Side-chain swaps in an antibody Fv modelled against a DUF3861 protein

The starting design is an antibody Fv that sits across strands and an adjoining loop of its target, a DUF3861 domain-containing protein from Hyphomicrobiales. All structures and effects described here are computed, and none rests on a binding measurement.

Target sequence: MPHAYAIEVTDISPRTDDRVGPSYDFTFTNHDDLNEIVARFQRRDLFDHNESKAFVTGLKLLGGVMLNHRAEPLFAEFAPAFKQFMKTLKSGAKPQEAQA

Starting design: VH: DVQLQESGPSLVKPSQTLSLTCSVTGDDIALQKSSWIRKFPGNRLEYMGYVLTVRIKHYNPSLKSRISITRDTSKNQYYLDLNSVTTEDTATYYCANNELKYWGQGTLVTVSA VL: DIVLTQSPATLSVTPGNSVSLSCRASQSILESLHWYQQKSHESPRLLIKAASIRESGIPSRFSGSGSGTDFTLSINSVETEDFGMYFCQQDYYKPYTFGGGTKLEIK

A model of the two together, with the target as the first chain:
Amino acid sequence: MPHAYAIEVTDISPRTDDRVGPSYDFTFTNHDDLNEIVARFQRRDLFDHNESKAFVTGLKLLGGVMLNHRAEPLFAEFAPAFKQFMKTLKSGAKPQEAQA
Amino acid sequence: DVQLQESGPSLVKPSQTLSLTCSVTGDDIALQKSSWIRKFPGNRLEYMGYVLTVRIKHYNPSLKSRISITRDTSKNQYYLDLNSVTTEDTATYYCANNELKYWGQGTLVTVSA
Amino acid sequence: DIVLTQSPATLSVTPGNSVSLSCRASQSILESLHWYQQKSHESPRLLIKAASIRESGIPSRFSGSGSGTDFTLSINSVETEDFGMYFCQQDYYKPYTFGGGTKLEIK
Repeated sequence: MPHAYAIEVTDISPRTDDRVGPSYDFTFTNHDDLNEIVARFQRRDLFDHNESKAFVTGLKLLGGVMLNHRAEPLFAEFAPAFKQFMKTLKSGAKPQEAQA
Repeated sequence: DVQLQESGPSLVKPSQTLSLTCSVTGDDIALQKSSWIRKFPGNRLEYMGYVLTVRIKHYNPSLKSRISITRDTSKNQYYLDLNSVTTEDTATYYCANNELKYWGQGTLVTVSA
Repeated sequence: DIVLTQSPATLSVTPGNSVSLSCRASQSILESLHWYQQKSHESPRLLIKAASIRESGIPSRFSGSGSGTDFTLSINSVETEDFGMYFCQQDYYKPYTFGGGTKLEIK
């Protein structure tokens, strides 16, 4: 079941004036439930909560673009390495990590 | 083939609410920014605002709390409500989609007593 | 708000000649500057996105350049169908804003 997400990135760096920084936003679709994946990944306790959200979200955004553009030369040398990285990452999710 | 079409009244009295509809074909508005732009007499353009989701929407502060942009994704339509209009709101109103690549034909709305 | 100042307000040109239209931002907007053409009784038409990227279907005589605060739209060998209004628009800072426009007219 496909999911649709919206992402807004706002620069919140300190400024000498009191204005809000620049921002951009976009939509992204994925077959995965990202909220569920983030929750499952956080139970592995590899990174803090903000880092875990950033990590999972970044992987899914990058992977989604690569999947939509399989023939793009930019990805030719990277795609095998990324696939192996994802395989390694998923192998750390043991079946017995599921809750009782 | 993406098409946008504005519909609504061409004449509105001061203090009333201006309500317009944008009907979209050839694209899914749920995945795009739903924008309204207006052109005043004298060729000045104003970006009124957009909605990406019910929680991500940005309105021009010049319109304060008078503006509301809503949508019905099941009808692939979105709407402009502009409250408490004055003659200064007389303009041609455009709906636009996909980072302003696709525009409707525009509808002239005159605010007059 | 980011003010986009377009100059000149009106530019008269004989078809066949080349022109440059200026858009200046009140502060840096990187390359988040887009150019639109609007002919009489028509909707705006996207010409150039991200300062220099020509939209699909736009003739090669249109080109854009610039970054930061100073931007230029160039039209080589103006044709009779090119007369009309030209607007720049920024989407780096909210609210998004348009320039005041340049009217390109026959000399």

Numbering is sequential along each chain. Binder residues are marked VH or VL, and unmarked residues are the target's.

VH covers the strands. Around Asp25, VH Lys33 forms a salt bridge, VH Tyr50 makes a hydrogen bond and VH Leu52 packs along the strand. VH Leu31, VH Ile56 and VH His58 flank this cluster. VL meets the loop at Arg15, Arg19, Gly21 and Pro22, and the strand at Ser23. Each design below is made from and compared with the parent, the best design up to that point.

1. VH Tyr50Asn/VL Tyr93Arg replaces two tyrosines. The first hydrogen-bonds to and packs against Asp25, while the second hydrogen-bonds to Arg15 and lies on Gly21 and Pro22. The design is strongly disfavored by the calculation and is dropped. No reliable binding geometry emerges, so new contacts cannot be read. Both rings are gone, and an added positive charge near the target's arginines may compound the loss.

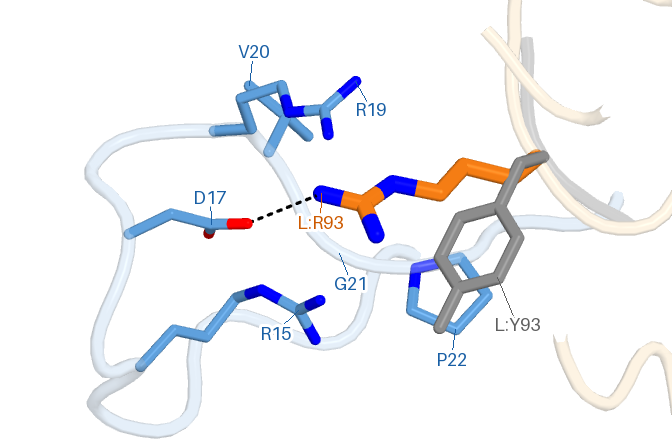
VL Tyr93Arg near Arg15, Arg19, Gly21 and Pro22, with the old side chain gray, the new one orange and target residues blue. Throughout, dashed lines are the polar contacts of just the one model drawn; only those that persist from model to model count as bonds in the text.

2. VL Gln27Asp/Tyr93Trp changes the hydrogen-bonding partners of Arg19 and Arg15, respectively. It outperforms the starting design in silico and becomes the parent. VL Asp27 forms a salt bridge with Arg19, and VL Trp93 trades the hydrogen bond for packing across Arg15, Arg19, Gly21 and Pro22. VL Lys94 also gains a bond to the Ser23 backbone. An acid and a broad ring both plausibly suit an arginine-bearing loop, though their shares cannot be separated.

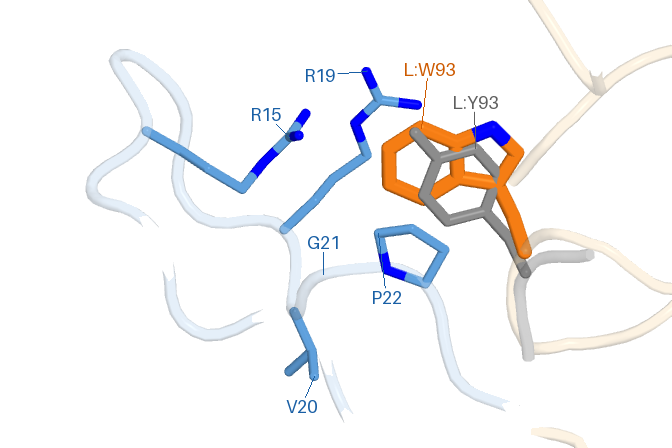
VL Tyr93Trp beside Arg15, Arg19, Val20, Gly21 and Pro22.

3. In VH Leu31Tyr/Thr53Val, the old leucine makes a backbone hydrogen bond with Thr27 and the threonine grazes Ala6. Predicted binding is essentially unchanged, and the parent stays. VH Tyr31 keeps the bond, as a main-chain interaction allows, and VH Val53 packs against Ala6 with no evident net benefit.

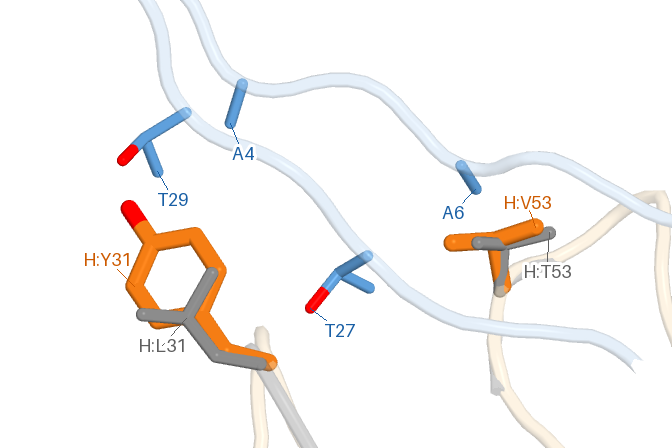
VH Leu31Tyr/Thr53Val with Ala4, Ala6, Thr27 and Thr29.

4. VH Lys33Tyr/VL Asp27Tyr/VL Tyr92Val alters the salt-bridge partners of Asp25 and Arg19, along with a ring resting on Pro22. The result is expected to be a much weaker binder and is set aside. VH Tyr33 packs against Asp25 and hydrogen-bonds to its side chain and backbone, but VL Tyr27 only brushes Arg15, and VL Val92 hardly reaches Pro22 and Ser23. Neutral hydrogen bonds apparently cannot make up for two ion pairs and the lost ring contact.

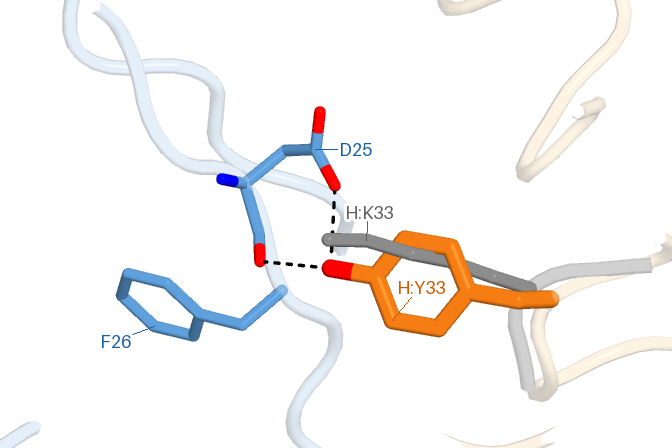
VH Lys33Tyr next to Asp25 and Phe26.

5. VH Lys33Asn/Ile56Tyr exchanges the lysine paired with Asp25 and an isoleucine packed against Ala6, Glu8 and Asp25. The calculation disfavors it heavily, leaving the parent in place. VH Asn33, short and neutral, makes no lasting contact, and VH Tyr56 only skims Glu8. Contacts from VH Leu52 to Phe26 and from VL Lys94 to the Ser23 backbone also vanish, suggesting a wider loosening.

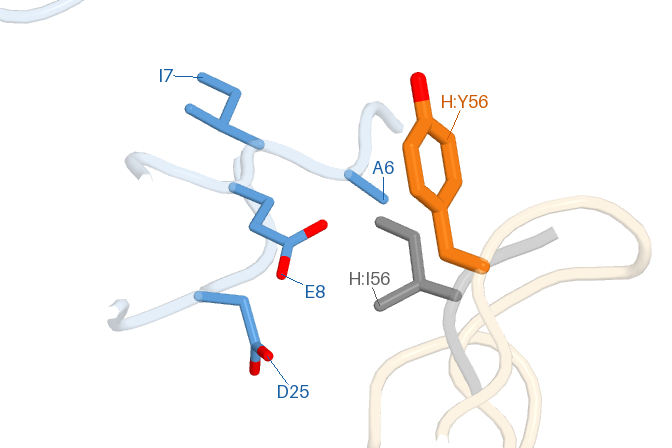
VH Ile56Tyr with Ala6, Ile7, Glu8 and Asp25.

6. VH Ile56Leu/His58Ala changes the same isoleucine and the histidine that hydrogen-bonds to Glu8. This design underperforms in silico and is not kept. VH Leu56 packs on Glu8 alone, and VH Ala58 has no steady partner. VL Lys94 gains a salt bridge with Glu8 but loses the Ser23 backbone, while VH Leu52 leaves Phe26. Isoleucine's branching may fit this surface better, although the missing histidine could equally explain the decline.

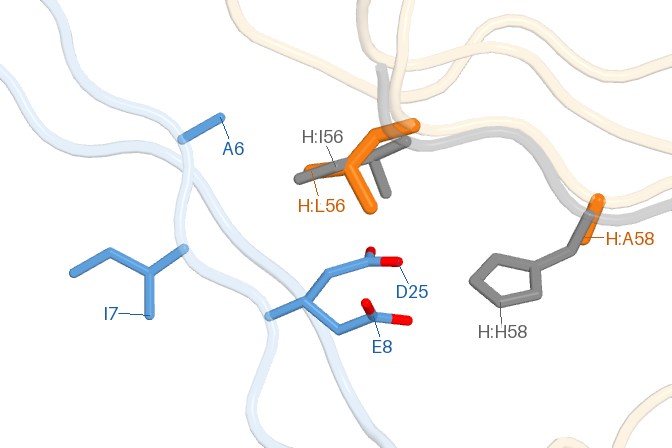
VH Ile56Leu/His58Ala with Ala6, Ile7, Glu8 and Asp25.

7. VL Tyr92Arg/Trp93Phe replaces the ring on Pro22 and the ring spanning the loop. A weaker binder is expected, so the parent is retained. VL Arg92 still packs against Pro22 and adds a backbone-to-backbone bond with Ser23, and VL Phe93 touches the same residues as tryptophan. However, VH Ile56 loses Asp25 and VL Lys94 loses the Ser23 backbone. The smaller ring, or positive charge near a basic loop, may be responsible.

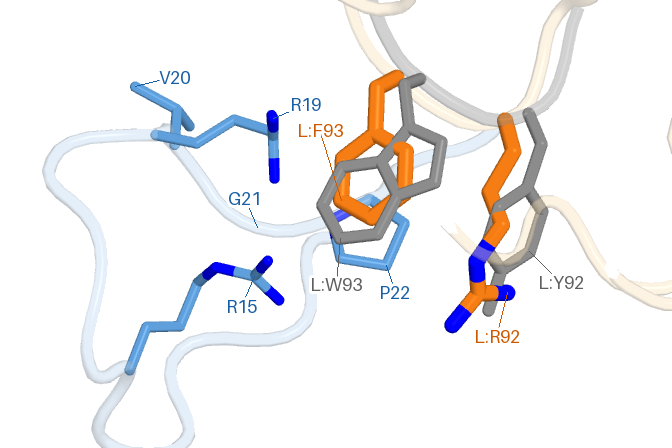
VL Tyr92Arg/Trp93Phe against Arg15, Arg19, Gly21 and Pro22.

8. VL Trp93Leu/Lys94Tyr swaps that tryptophan and the lysine bonded to both the side chain and backbone of Ser23. It underperforms by a wide margin in silico and is discarded. VL Leu93 retains Gly21 and Pro22 but reaches neither arginine, and VL Tyr94 keeps only the side-chain bond. VH packing on Asp25 and Phe26 thins too. Leucine probably lacks the broad, flat face that arginines can lie against.

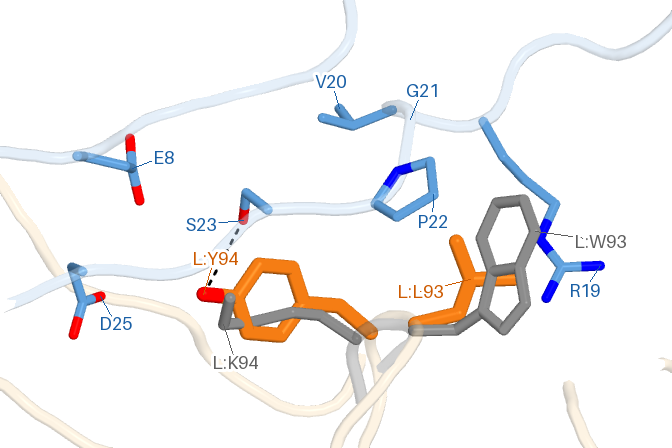
VL Trp93Leu/Lys94Tyr with Arg19, Gly21, Pro22 and Ser23.

9. VH Lys33Arg/VL Trp93Tyr revisits the lysine on Asp25 and the tryptophan on the loop. The calculation has no clear preference, and the parent stands. VH Arg33 preserves the salt bridge, and VL Tyr93 covers Arg19, Gly21 and Pro22, though not Arg15. VL Asp27 also comes near the like-charged Asp17. Conserving positive charge at one site and an aromatic ring at the other seems sufficient here.

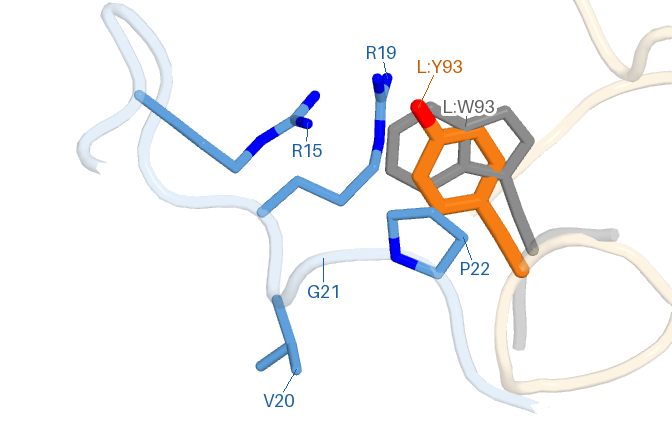
VL Trp93Tyr beside Arg15, Arg19, Gly21 and Pro22.

10. VH Leu52Asn/VL Trp93Ile changes the leucine lying along Asp25, Phe26 and Thr27, together with the loop-covering tryptophan. Predicted binding is far weaker, and neither swap is kept. The complex cannot be placed with confidence. A likely reason is that both chains lose packing at once, one to a polar amide and the other to a smaller, non-aromatic side chain.

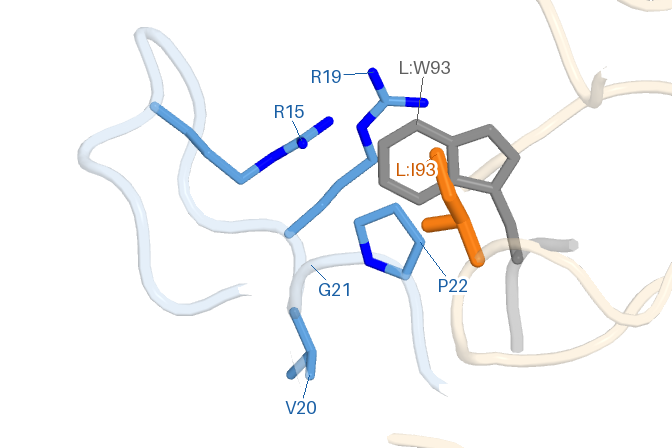
VL Trp93Ile near Arg15, Arg19, Gly21 and Pro22.

11. VH Tyr50His/Leu52Asp alters two residues that pack against Asp25, the tyrosine also supplying a hydrogen bond. The pair is sharply disfavored by the calculation and goes no further. Again there is no trustworthy arrangement to inspect. A carboxylate placed beside Asp25 would be expected to repel it, and histidine may be too short to replace the tyrosine hydroxyl.

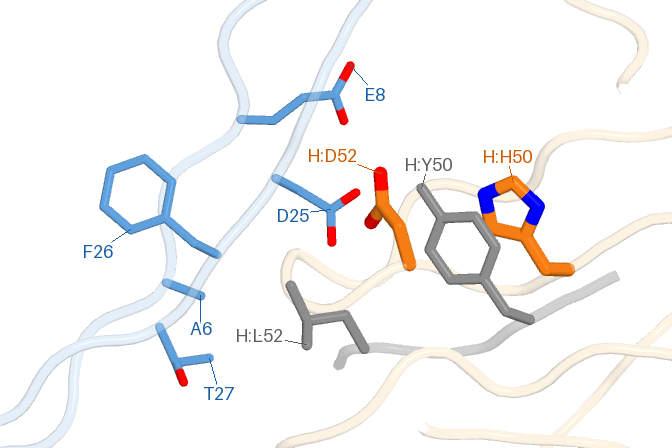
VH Tyr50His/Leu52Asp with Glu8, Asp25, Phe26 and Thr27.

12. VH Lys33Leu/Leu52Ala replaces the charged partner of Asp25 and the leucine along its strand. The design falls far below the parent in silico and is dropped. VH Leu33 packs on Asp25 without balancing its charge, and VH Ala52 merely grazes Ala6. VL Lys94 leaves the Ser23 backbone and pairs with Asp25, VH Leu31 gains Thr29, and VH Ile56 loses Glu8 and Asp25. These rearrangements apparently fail to replace the original charge pairing and packing.

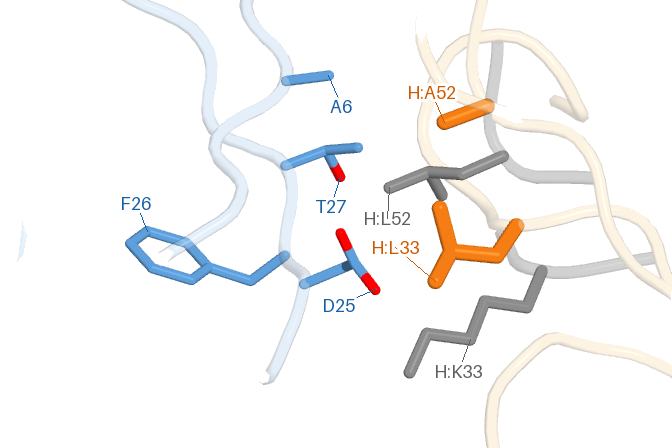
VH Lys33Leu/Leu52Ala with Ala6, Asp25, Phe26 and Thr27.

13. VH Leu31Met/VH Lys33Arg/VL Tyr96Phe involves the residue backbone-bonded to Thr27, the lysine on Asp25 and a tyrosine with no persistent target contact. The calculation favors this design, which becomes the parent. VH Met31 keeps the bond and adds packing against Ala4, Thr27 and Phe28. VH Arg33 maintains the salt bridge, and VL Phe96 stays off the target. The reach of the flexible methionine may help, but no swap is tested alone.

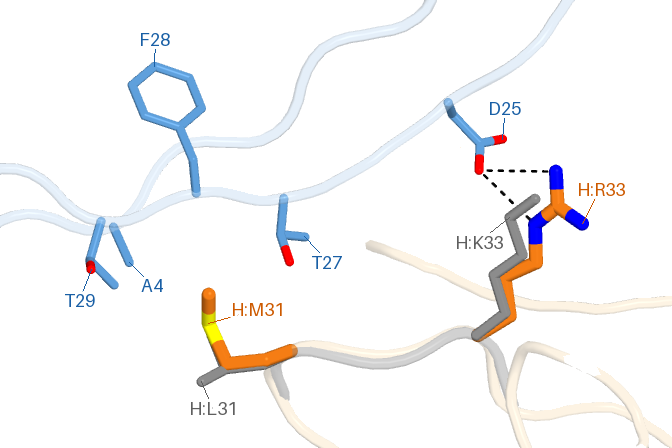
VH Leu31Met/Lys33Arg with Ala4, Asp25, Thr27 and Phe28.

14. VH Leu52Phe/VL Asp27Thr changes the leucine, now packed on Asp25 and Thr27, and the acid paired with Arg19. It is expected to bind much more weakly and is not carried forward. VH Phe52 contacts Asp25 and Phe26 but not Thr27, and VL Thr27 has no stable partner. VH Met31 loses Phe28, VH Ile56 loses Asp25 and VL Lys94 loses the Ser23 backbone. The bulkier ring may displace its neighbors, adding to the cost of the broken salt bridge.

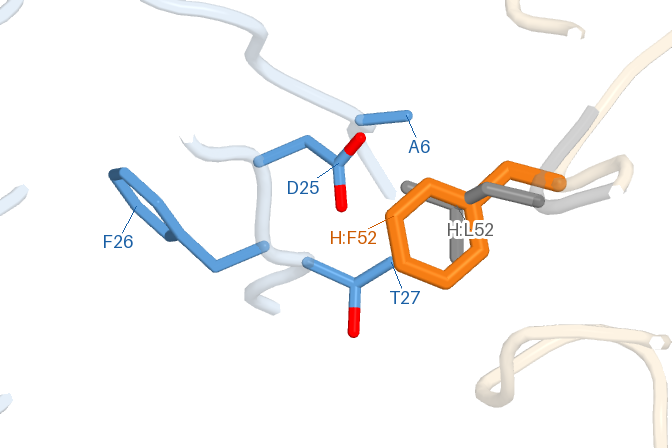
VH Leu52Phe with Ala6, Asp25, Phe26 and Thr27.

15. VH Met31Leu/Gln32Arg reverts the methionine lying on Ala4, Thr27 and Phe28 and changes a glutamine with no steady contact. The design performs on a par with the parent in silico and does not replace it. VH Leu31 keeps only the backbone bond, and VH Arg32 does not engage the target. This cautions against crediting methionine alone for the gain in design 13.

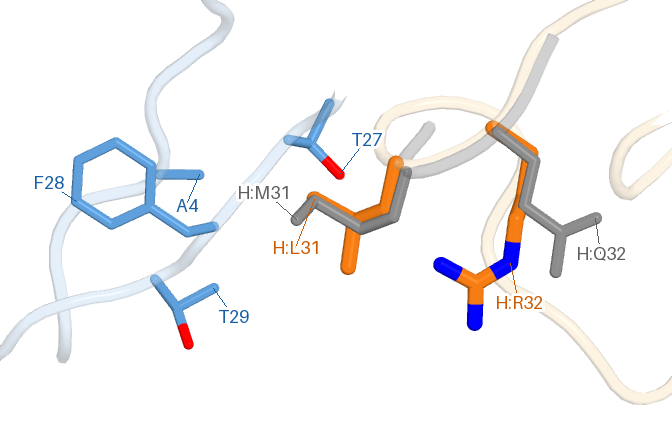
VH Met31Leu/Gln32Arg with Ala4, Thr27, Phe28 and Thr29.

16. VH Ala30Leu/Val54Pro replaces two residues that have no lasting contact with the target. A stronger binder is expected, and both swaps are kept. VH Leu30 only brushes Ala4, and VH Pro54 remains out of contact, so the contacts do not explain the gain. Proline might stiffen its loop, but this is conjecture.

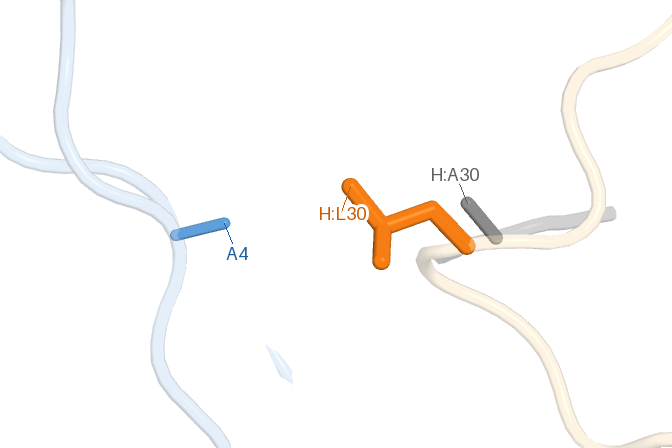
VH Ala30Leu near Ala4.

Design 16 is the best overall. It has a confidently modelled interface and is expected to be a much stronger binder than the starting design. It carries VH Ala30Leu/Leu31Met/Lys33Arg/Val54Pro and VL Gln27Asp/Tyr93Trp/Tyr96Phe.

Final design: VH: DVQLQESGPSLVKPSQTLSLTCSVTGDDILMQRSSWIRKFPGNRLEYMGYVLTPRIKHYNPSLKSRISITRDTSKNQYYLDLNSVTTEDTATYYCANNELKYWGQGTLVTVSA VL: DIVLTQSPATLSVTPGNSVSLSCRASDSILESLHWYQQKSHESPRLLIKAASIRESGIPSRFSGSGSGTDFTLSINSVETEDFGMYFCQQDYWKPFTFGGGTKLEIK

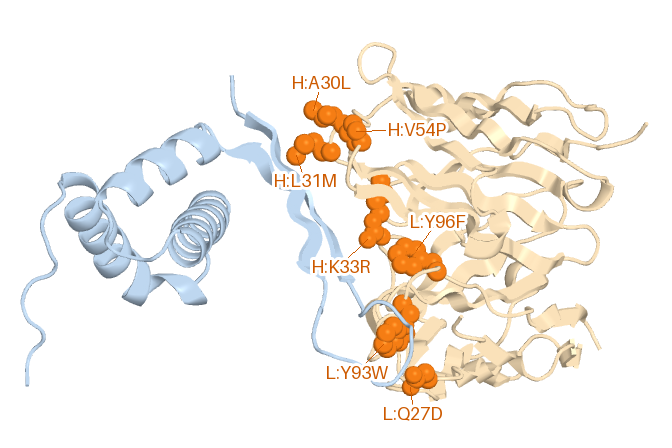
The whole final complex, with the target pale blue, the binder pale orange and side chains that differ from the start as orange spheres.

Because the swaps come in groups, preferences at single positions remain inferences. On the strands, the predictions favor surrounding Asp25 with a positive side chain at VH 33 (lysine or arginine), a hydrogen-bonding tyrosine at VH 50 and a medium-sized aliphatic leucine at VH 52. VH Ile56 and VH His58 supply packing and a hydrogen bond at Glu8. VH 31 is more permissive, keeping its backbone bond to Thr27 with leucine, tyrosine or methionine.

Along the loop, the predictions favor an acid at VL 27 facing Arg19, a tyrosine at VL 92 on Pro22 and a broad aromatic ring at VL 93, with tryptophan covering both arginines and tyrosine apparently tolerated. VL Lys94 holds Ser23. The changes to avoid, as modelled, are removing either salt bridge, making VH 52 polar, tiny or bulky, giving up the ring at VL 93, and placing like charges beside Asp25 or the loop's arginines.